# A nanobody against a PIN-family toxin component

The target is a putative toxin-antitoxin system toxin component of the PIN family, from an unclassified Candidatus Omnitrophota organism.

Target sequence: MKAAIDTNVIVSGLIKSPSCRKVIRALEKKEFVAVVSPAIISELVGVISRPKFKGAINQEIASKIVYALKSQALLVRPSVKIDAIKADPDDNMFLEAAITAKANVIVSMDKHLLALVTFRNIPIVLPEEFLKRLHRACR

Starting nanobody, numbered sequentially along its chain: QVQLVESGGGLVQAGDSLRLSCAASGRTSSISVMGWFRQAPGKERERVASIFSSDGSTDYADSVKGRFTISRDNAKRTLYLQMNTLKPEDTAVYYCAANDSSGDLYWGQGTQVTVSS

A model of the two together, with the target as the first chain:
Amino acid sequence: MKAAIDTNVIVSGLIKSPSCRKVIRALEKKEFVAVVSPAIISELVGVISRPKFKGAINQEIASKIVYALKSQALLVRPSVKIDAIKADPDDNMFLEAAITAKANVIVSMDKHLLALVTFRNIPIVLPEEFLKRLHRACR
Amino acid sequence: QVQLVESGGGLVQAGDSLRLSCAASGRTSSISVMGWFRQAPGKERERVASIFSSDGSTDYADSVKGRFTISRDNAKRTLYLQMNTLKPEDTAVYYCAANDSSGDLYWGQGTQVTVSS
């Protein structure tokens, strides 16, 4: 299963979210293939470095996740531009990566992405919904 | 499983109102978000409006804001789209869609809306 993961899911899993932490655990166990782009990795690295997350995030775990994404994820370089999200244009990069990699699912907690319901037949789901989908596929 | 059946489409004149219904059946308690989509001939399918089960919050495409209203009746397990001040560019097949709590996506068969000038 290929999944494009919103950076907010990863950041929330590094802080305290139980469902987002399980998504990180599933990534570490190689239970799915994460889809990323250079823009997505750059945003994640930038966000975990912000002062307001200093001390809230275990930096050893954060470094392991960035390493896992760089070493295990399907890296794509989208040539398509998508402007489906106007309120937060940075979210469009997840749609671009998902389409380019032919991802099976987009995982997010952002209501702007979730409000799309689906994008070009790729469902946009919450972390707990993703985990249910993943557990069915792994059996 | 969830099954979705749209109704209420038809031929109307510009400026008229029309209400679409989407009857949901099956395991509807697992639905996390529902939406209306439309597809005009020769165009990509586009999202029109969506509503979240968790808090009832809504989101609209810019082209329909202020004219269309999405709503849901949980007792009847029915999603509605109230379409006011219809324009010829609203002519399309309208589809109901839902994600469930297991991440599965469901579609209705669609209902035709035709707005004549």
């Amino acid at each position: 299963m290929k999944a494009a993961i919103d950076t907010n899911v990863i950041v929330s899993g590094l802080i305290k979210s139980p469902s987002c932490r399980k998504v990180i655990r599933a990534l570490e166990k190689k239970e799915f293939v994460a889809v990323v782009s250079p823009a997505i990795i750059s945003e994640l690295v930038g966000v975990i470095s912000r002062p307001k997350f200093k001390g809230a995030i275990n930096q050893e775990i954060a470094s392991k996740i960035v390493y896992a994404l760089k070493s295990q994820a399907l890296l794509v370089r989208p040539s398509v531009k998508i402007d489906a999200i106007k309120a937060d244009p940075d979210d469009n990069m997840f749609l671009e990566a998902a389409i380019t990699a032919k991802a099976n699912v987009i995982v997010s907690m952002d209501k702007h992405l979730l409000a799309l319901v689906t994008f070009r037949n790729i469902p946009i789901v919450l972390p707990e919904e993703f985990l249910k989908r993943l557990h069915r596929a792994c059996r | 499983q969830v099954q979705l059946v749209e109704s209420g489409g038809g031929l109307v004149q510009a400026g008229d109102s029309l209400r679409l219904s989407c009857a949901a059946s099956g395991r509807t308690s697992s639905i996390s978000v529902m939406g209306w989509f439309r597809q005009a001939p020769g165009k990509e399918r586009e999202r029109v409006a969506s509503i979240f089960s968790s808090d009832g919050s809504t989101d609209y495409a810019d082209s329909v804001k202020g004219r269309f209203t999405i709503s849901r009746d949980n007792a009847k397990r029915t999603l509605y789209l109230q379409m006011n001040t219809l324009k010829p560019e609203d002519t399309a097949v309208y589809y109901c869609a839902a994600n469930d709590s297991s991440g599965d996506l469901y579609w209705g068969q669609g209902t035709q809306v035709t707005v004549s000038s």

None of these binders has been made or tested; every structure and binding effect is a computed prediction.

## The CDR2 edge and the CDR3 loop

We begin with a substitution in the binder's CDR2, Asp55 to Trp. The predicted outcome for binding is a decline. Asp55 forms a salt bridge with Lys111, on a helix of the target. Tryptophan has no charge to offer and finds no lasting contact, and the nearby hydrogen bond from binder Ser57 to that lysine goes too. Losing both polar partners of Lys111 probably explains the cost. We keep Asp55.

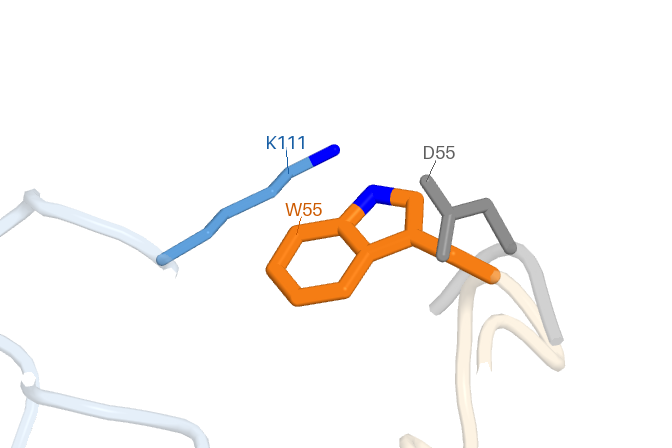
Asp55 to Trp beside target Lys111, with the old side chain in gray, the new one in orange and target residues in blue. Each close-up shows one of several predicted models, with close polar atoms joined by dashes; the text counts only contacts that most of the models share.

Introduced into CDR3, Asn99 to Gly is predicted to tighten binding. Asn99 hydrogen-bonds to the backbone of target Val117 and Ile124, while glycine makes no consistent contact. Two more hydrogen bonds disappear, from the binder's Ser102 backbone to target Arg136 and from binder Trp107 to target Asn121. In return, binder Leu105 settles against target Pro123. The contacts alone hardly explain a gain, but removing the side chain may let the loop sit more comfortably. This variant becomes the working design.

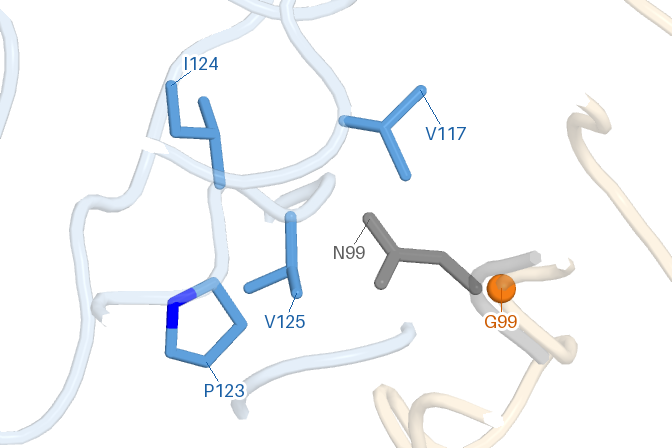
Asn99 to Gly, with target Val117, Pro123, Ile124 and Val125.

Further along CDR3, Gly103 to Asn is worth a look, because it sharply impairs predicted binding. Gly103 hydrogen-bonds through its backbone to Arg133, on another target helix. With asparagine, the binder cannot be placed reliably on the target, so we have no new contacts to read. A side chain may not fit here, or the loop may need a backbone shape that glycine adopts easily.

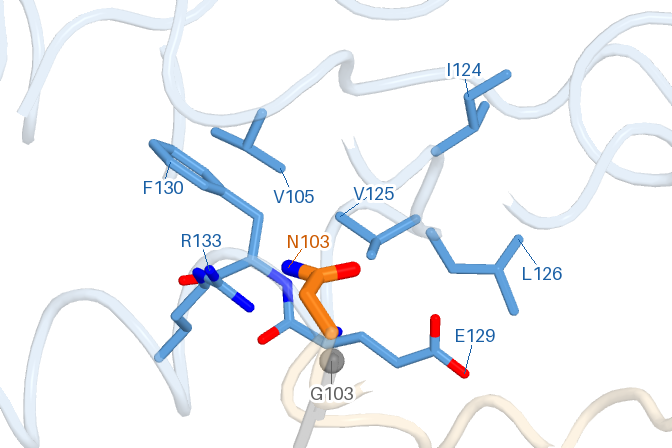
Gly103 to Asn, laid onto the earlier design's pose, with target Ile124, Val125, Leu126, Glu129, Phe130 and Arg133.

For the Gly103 to Asp variant, affinity is estimated to be far lower than that of the working design. A carboxylate might seem a natural partner for target Arg133, yet again no dependable binding arrangement emerges. The neutral and charged side chains fare alike, which points to space or backbone geometry more than charge. Gly103 stays.

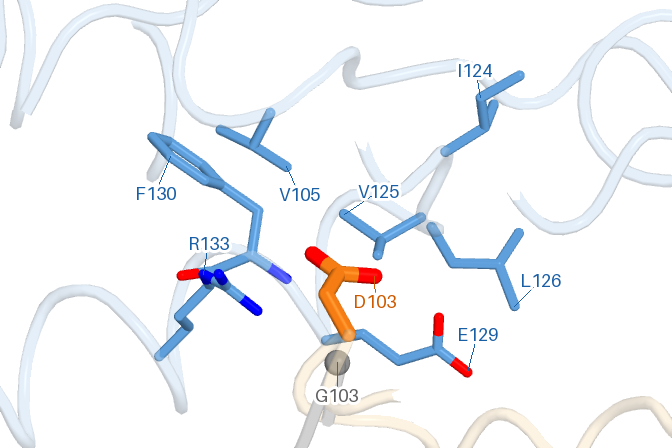
Gly103 to Asp, laid onto the earlier design's pose, with target Ile124, Val125, Leu126, Glu129, Phe130 and Arg133.

Next door, Ser102 to Thr makes the modelled interaction neither stronger nor weaker than in the working design. The serine only grazes target Glu129, Lys132, Arg133 and Arg136. Threonine rests against Lys132 and makes a backbone hydrogen bond to Arg133, while binder Asp104 gains a salt bridge to that arginine. These additions bring no clear predicted benefit, so we leave the serine in place.

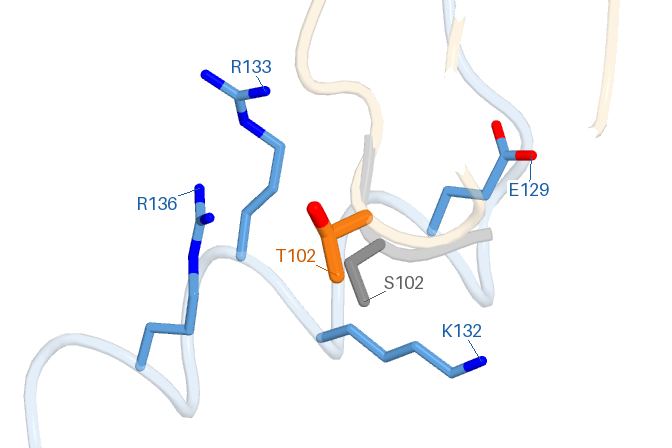
Ser102 to Thr, with target Glu129, Lys132, Arg133 and Arg136.

## The patch around target Ala115 and Val117

In CDR1, Val33 to Gly yields a binder expected to grip the target far less firmly than the working design. Val33 lies against Val117, a hydrophobic residue in a target loop. Glycine only brushes Val117 and Thr118, and the binder adopts a different pose. We can infer that this nonpolar contact helps hold the nanobody in position, and we retain the valine.

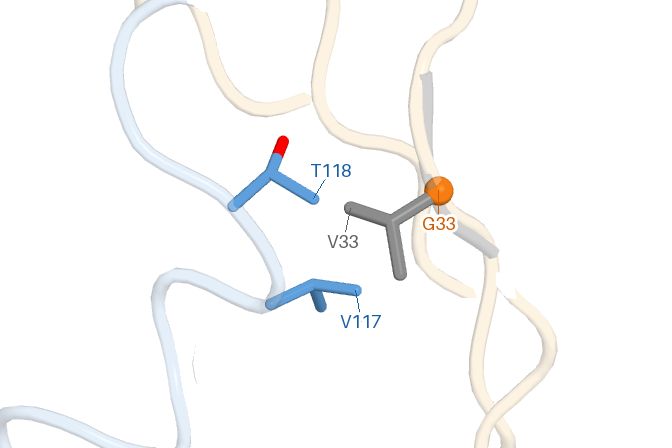
Val33 to Gly, with the old binder laid onto the new pose, beside target Val117 and Thr118.

Now we make a substitution in CDR2, Asp59 to Glu. The predicted outcome is essentially no change. Both residues touch target Ala115, and the longer glutamate also reaches target His112 with a hydrogen bond. Meanwhile, the binder's framework Arg47 loses its contact with Ala115. The gain and the loss may cancel, and the working design keeps Asp59.

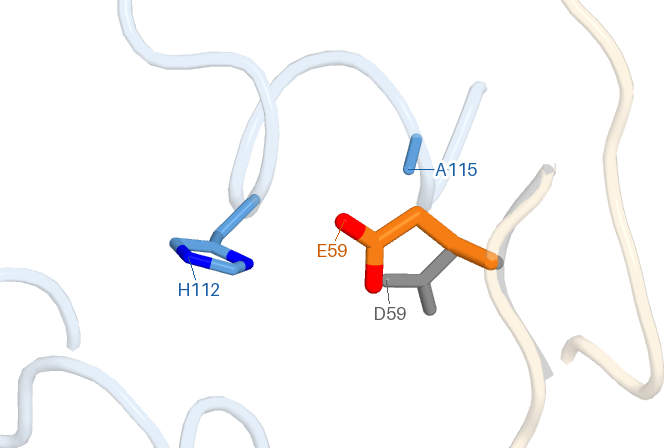
Asp59 to Glu, with target His112 and Ala115.

Built into the working design, Val33 to Ile tightens predicted binding. Isoleucine preserves the contact with target Val117 and extends to Ala115. Over in CDR3, binder Ser102 also comes to rest against target Lys132. Glycine, valine and isoleucine now form a consistent series, suggesting that fuller nonpolar coverage suits this patch. We carry Ile33 forward.

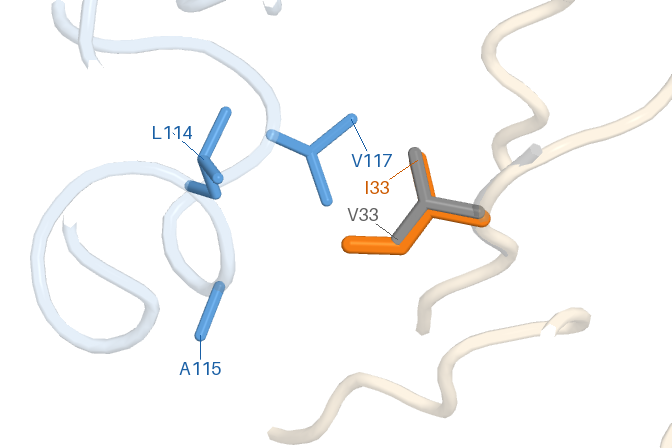
Val33 to Ile, with target Leu114, Ala115 and Val117.

Phe52 to Tyr, in CDR2, deserves our attention, because it severely impairs predicted binding. Phe52 sits against target Lys111, Leu114 and Ala115. Tyrosine adds just a hydroxyl, yet the complex no longer has a trustworthy pose. Perhaps the ring fits so snugly against these largely nonpolar surfaces that an extra polar group finds neither room nor a partner. We keep the phenylalanine.

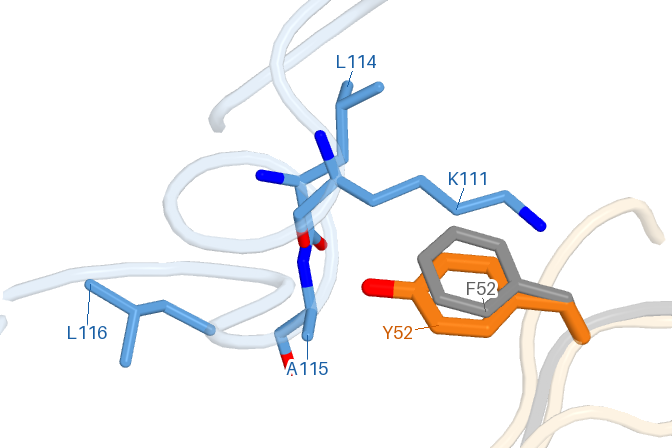
Phe52 to Tyr, laid onto the earlier design's pose, with target Lys111, Leu114, Ala115 and Leu116.

## CDR3 and CDR1 along the charged helix

The Ser102 to Phe variant's affinity is estimated to be higher than that of the working design. Where serine touches target Lys132, phenylalanine lies against both Lys132 and Arg136. Its backbone hydrogen-bonds to target Arg133, and binder Asp104 gains a salt bridge there. Threonine brought those same polar contacts without a clear benefit, so the ring is the likelier explanation. Lysine and arginine have long hydrocarbon stems, and an aromatic face can cover them while interacting favorably with their positive charges. Phe102 joins the working design.

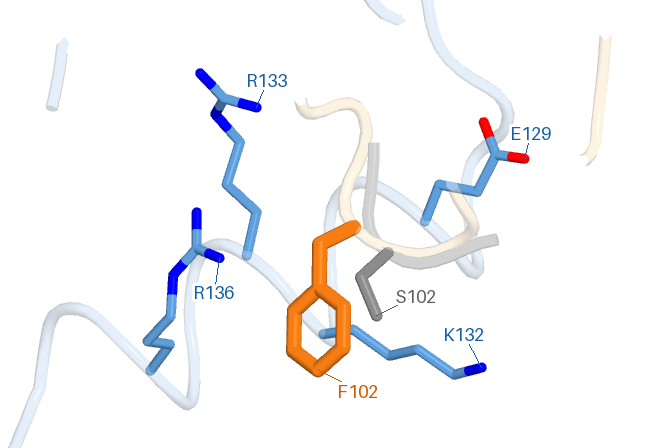
Ser102 to Phe, with target Glu129, Lys132, Arg133 and Arg136.

Relative to this working design, Gly99 to Arg makes the modelled interaction weaker. Glycine has no stable contact, whereas arginine touches target Leu114 and hydrogen-bonds to the backbone of target Ile124. But the pose shifts. Binder Ile33 trades target Val117 for Leu114, and binder Phe37 trades target Thr118 for Leu116. Binder Glu44 gains a hydrogen bond to target Asn121, while binder Ser32 loses its bond to target Glu129.

Both asparagine and arginine reach the Ile124 backbone, and both fare worse than glycine. A side chain here seems to disturb the surrounding fit by more than its contacts repay. Gly99 stays.

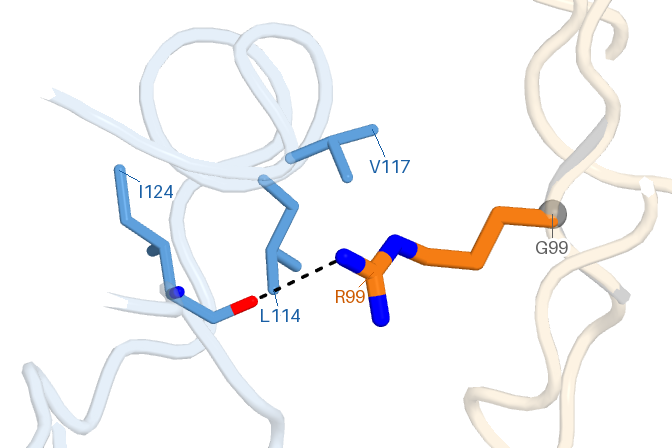
Gly99 to Arg, with the old binder laid onto the new pose, beside target Leu114, Val117 and Ile124.

In CDR1, Ser32 to Thr gives a binder predicted to hold the target about as firmly as the working design does. Either hydroxyl hydrogen-bonds to target Glu129. Threonine adds some packing against that glutamate, apparently too little to matter, so we stay with serine.

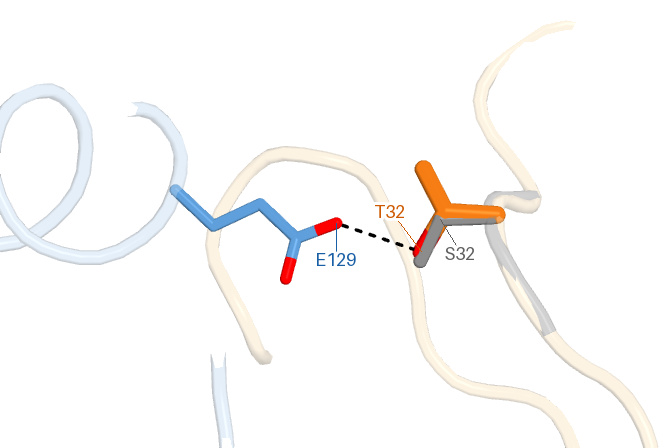
Ser32 to Thr, beside target Glu129.

## Target residues Leu114 to Thr118

We turn to CDR2 and substitute Ser50 to Phe. The predicted outcome for binding is a steep decline. The small serine hydrogen-bonds to the backbone of target Ala115. Phenylalanine cannot make that bond, and no convincing complex is found. A ring probably crowds a spot where the two proteins approach closely, though we cannot separate the added bulk from the lost hydroxyl. Ser50 is retained.

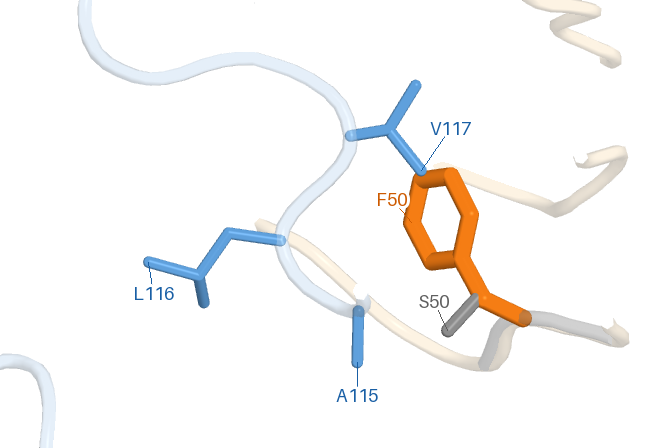
Ser50 to Phe, laid onto the earlier design's pose, with target Ala115, Leu116 and Val117.

Placed in the working design, Phe52 to Lys is predicted to loosen binding greatly. The ring that covers target Lys111, Leu114 and Ala115 gives way to a flexible, positive side chain, and the binder's placement becomes uncertain. Repulsion from Lys111 could contribute, but neutral tyrosine also fares badly. The shared explanation is more likely a need for a well-fitting, wholly nonpolar side chain, so Phe52 remains.

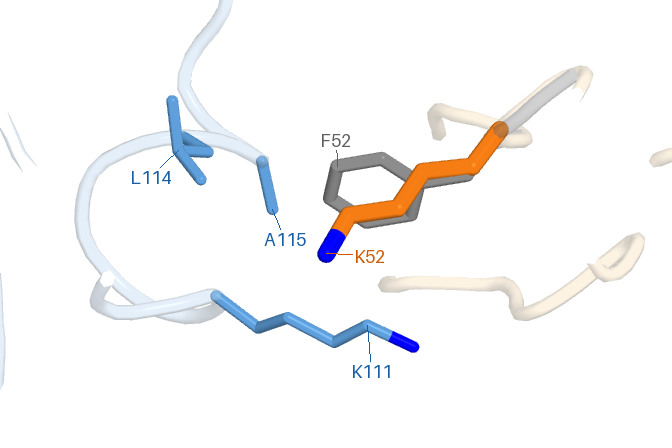
Phe52 to Lys, laid onto the earlier design's pose, with target Lys111, Leu114 and Ala115.

In CDR3, Leu105 to Val is worth examining, because it improves predicted binding. Leucine touches target Thr118 and Pro123. The shorter valine keeps Thr118, gives up Pro123 and picks up Val117, which binder Ile33 and Phe37 also contact. Its compact branching may fit better into that hydrophobic cluster. We adopt Val105.

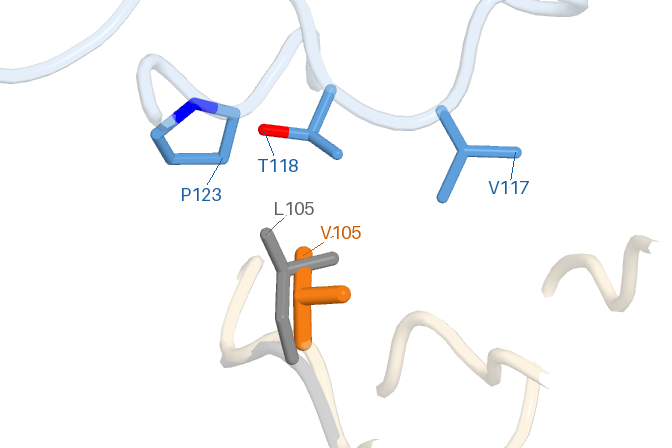
Binder Leu105 to Val, with target Val117, Thr118 and Pro123.

## The interface as a whole

The best design combines Val33 to Ile, Asn99 to Gly, Ser102 to Phe and Leu105 to Val. It is predicted to bind far better than the starting nanobody, and its interface is modelled with confidence.

Final sequence: QVQLVESGGGLVQAGDSLRLSCAASGRTSSISIMGWFRQAPGKERERVASIFSSDGSTDYADSVKGRFTISRDNAKRTLYLQMNTLKPEDTAVYYCAAGDSFGDVYWGQGTQVTVSS

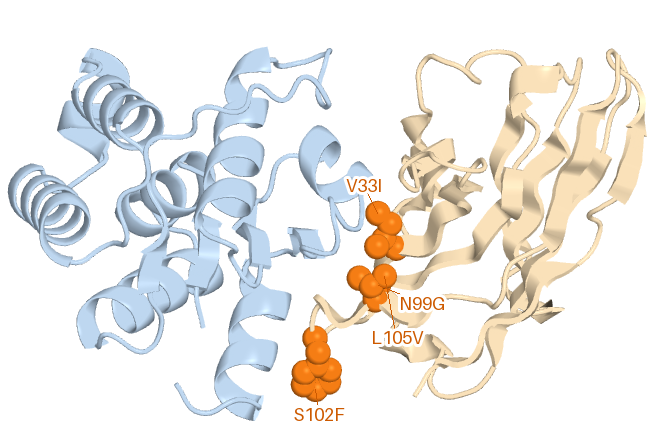
The whole final complex, with the target in pale blue, the binder in pale orange and the side chains that differ from the start as orange spheres.

So what does this target want? The predictions favor nonpolar coverage of its stretch from Leu114 to Thr118. That means phenylalanine at binder position 52, isoleucine at 33 and a compact valine at 105, alongside framework Phe37 and Trp107. Close by, the small hydroxyl of binder Ser50 meets the backbone of target Ala115.

Around that center, the modelled interface pairs the binder's acidic residues with the target's basic ones: Asp55 with Lys111, Asp104 with Arg133 and Arg136, and Glu44 with Arg120. Of these, only Asp55 is probed by a substitution. The predictions also favor an aromatic ring at binder position 102, over target Lys132 and Arg136, and glycine at binder positions 99 and 103. Serine or threonine serves equally at 32, as does aspartate or glutamate at 59.

They argue against adding side chains at those two glycines, putting bulk at 50, introducing a polar group at 52, stripping the side chain from 33, or trading the charge at 55 for a large ring. On this surface, an extra hydrogen bond alone is a poor guide to predicted binding, and the fit of the surrounding residues appears to matter more.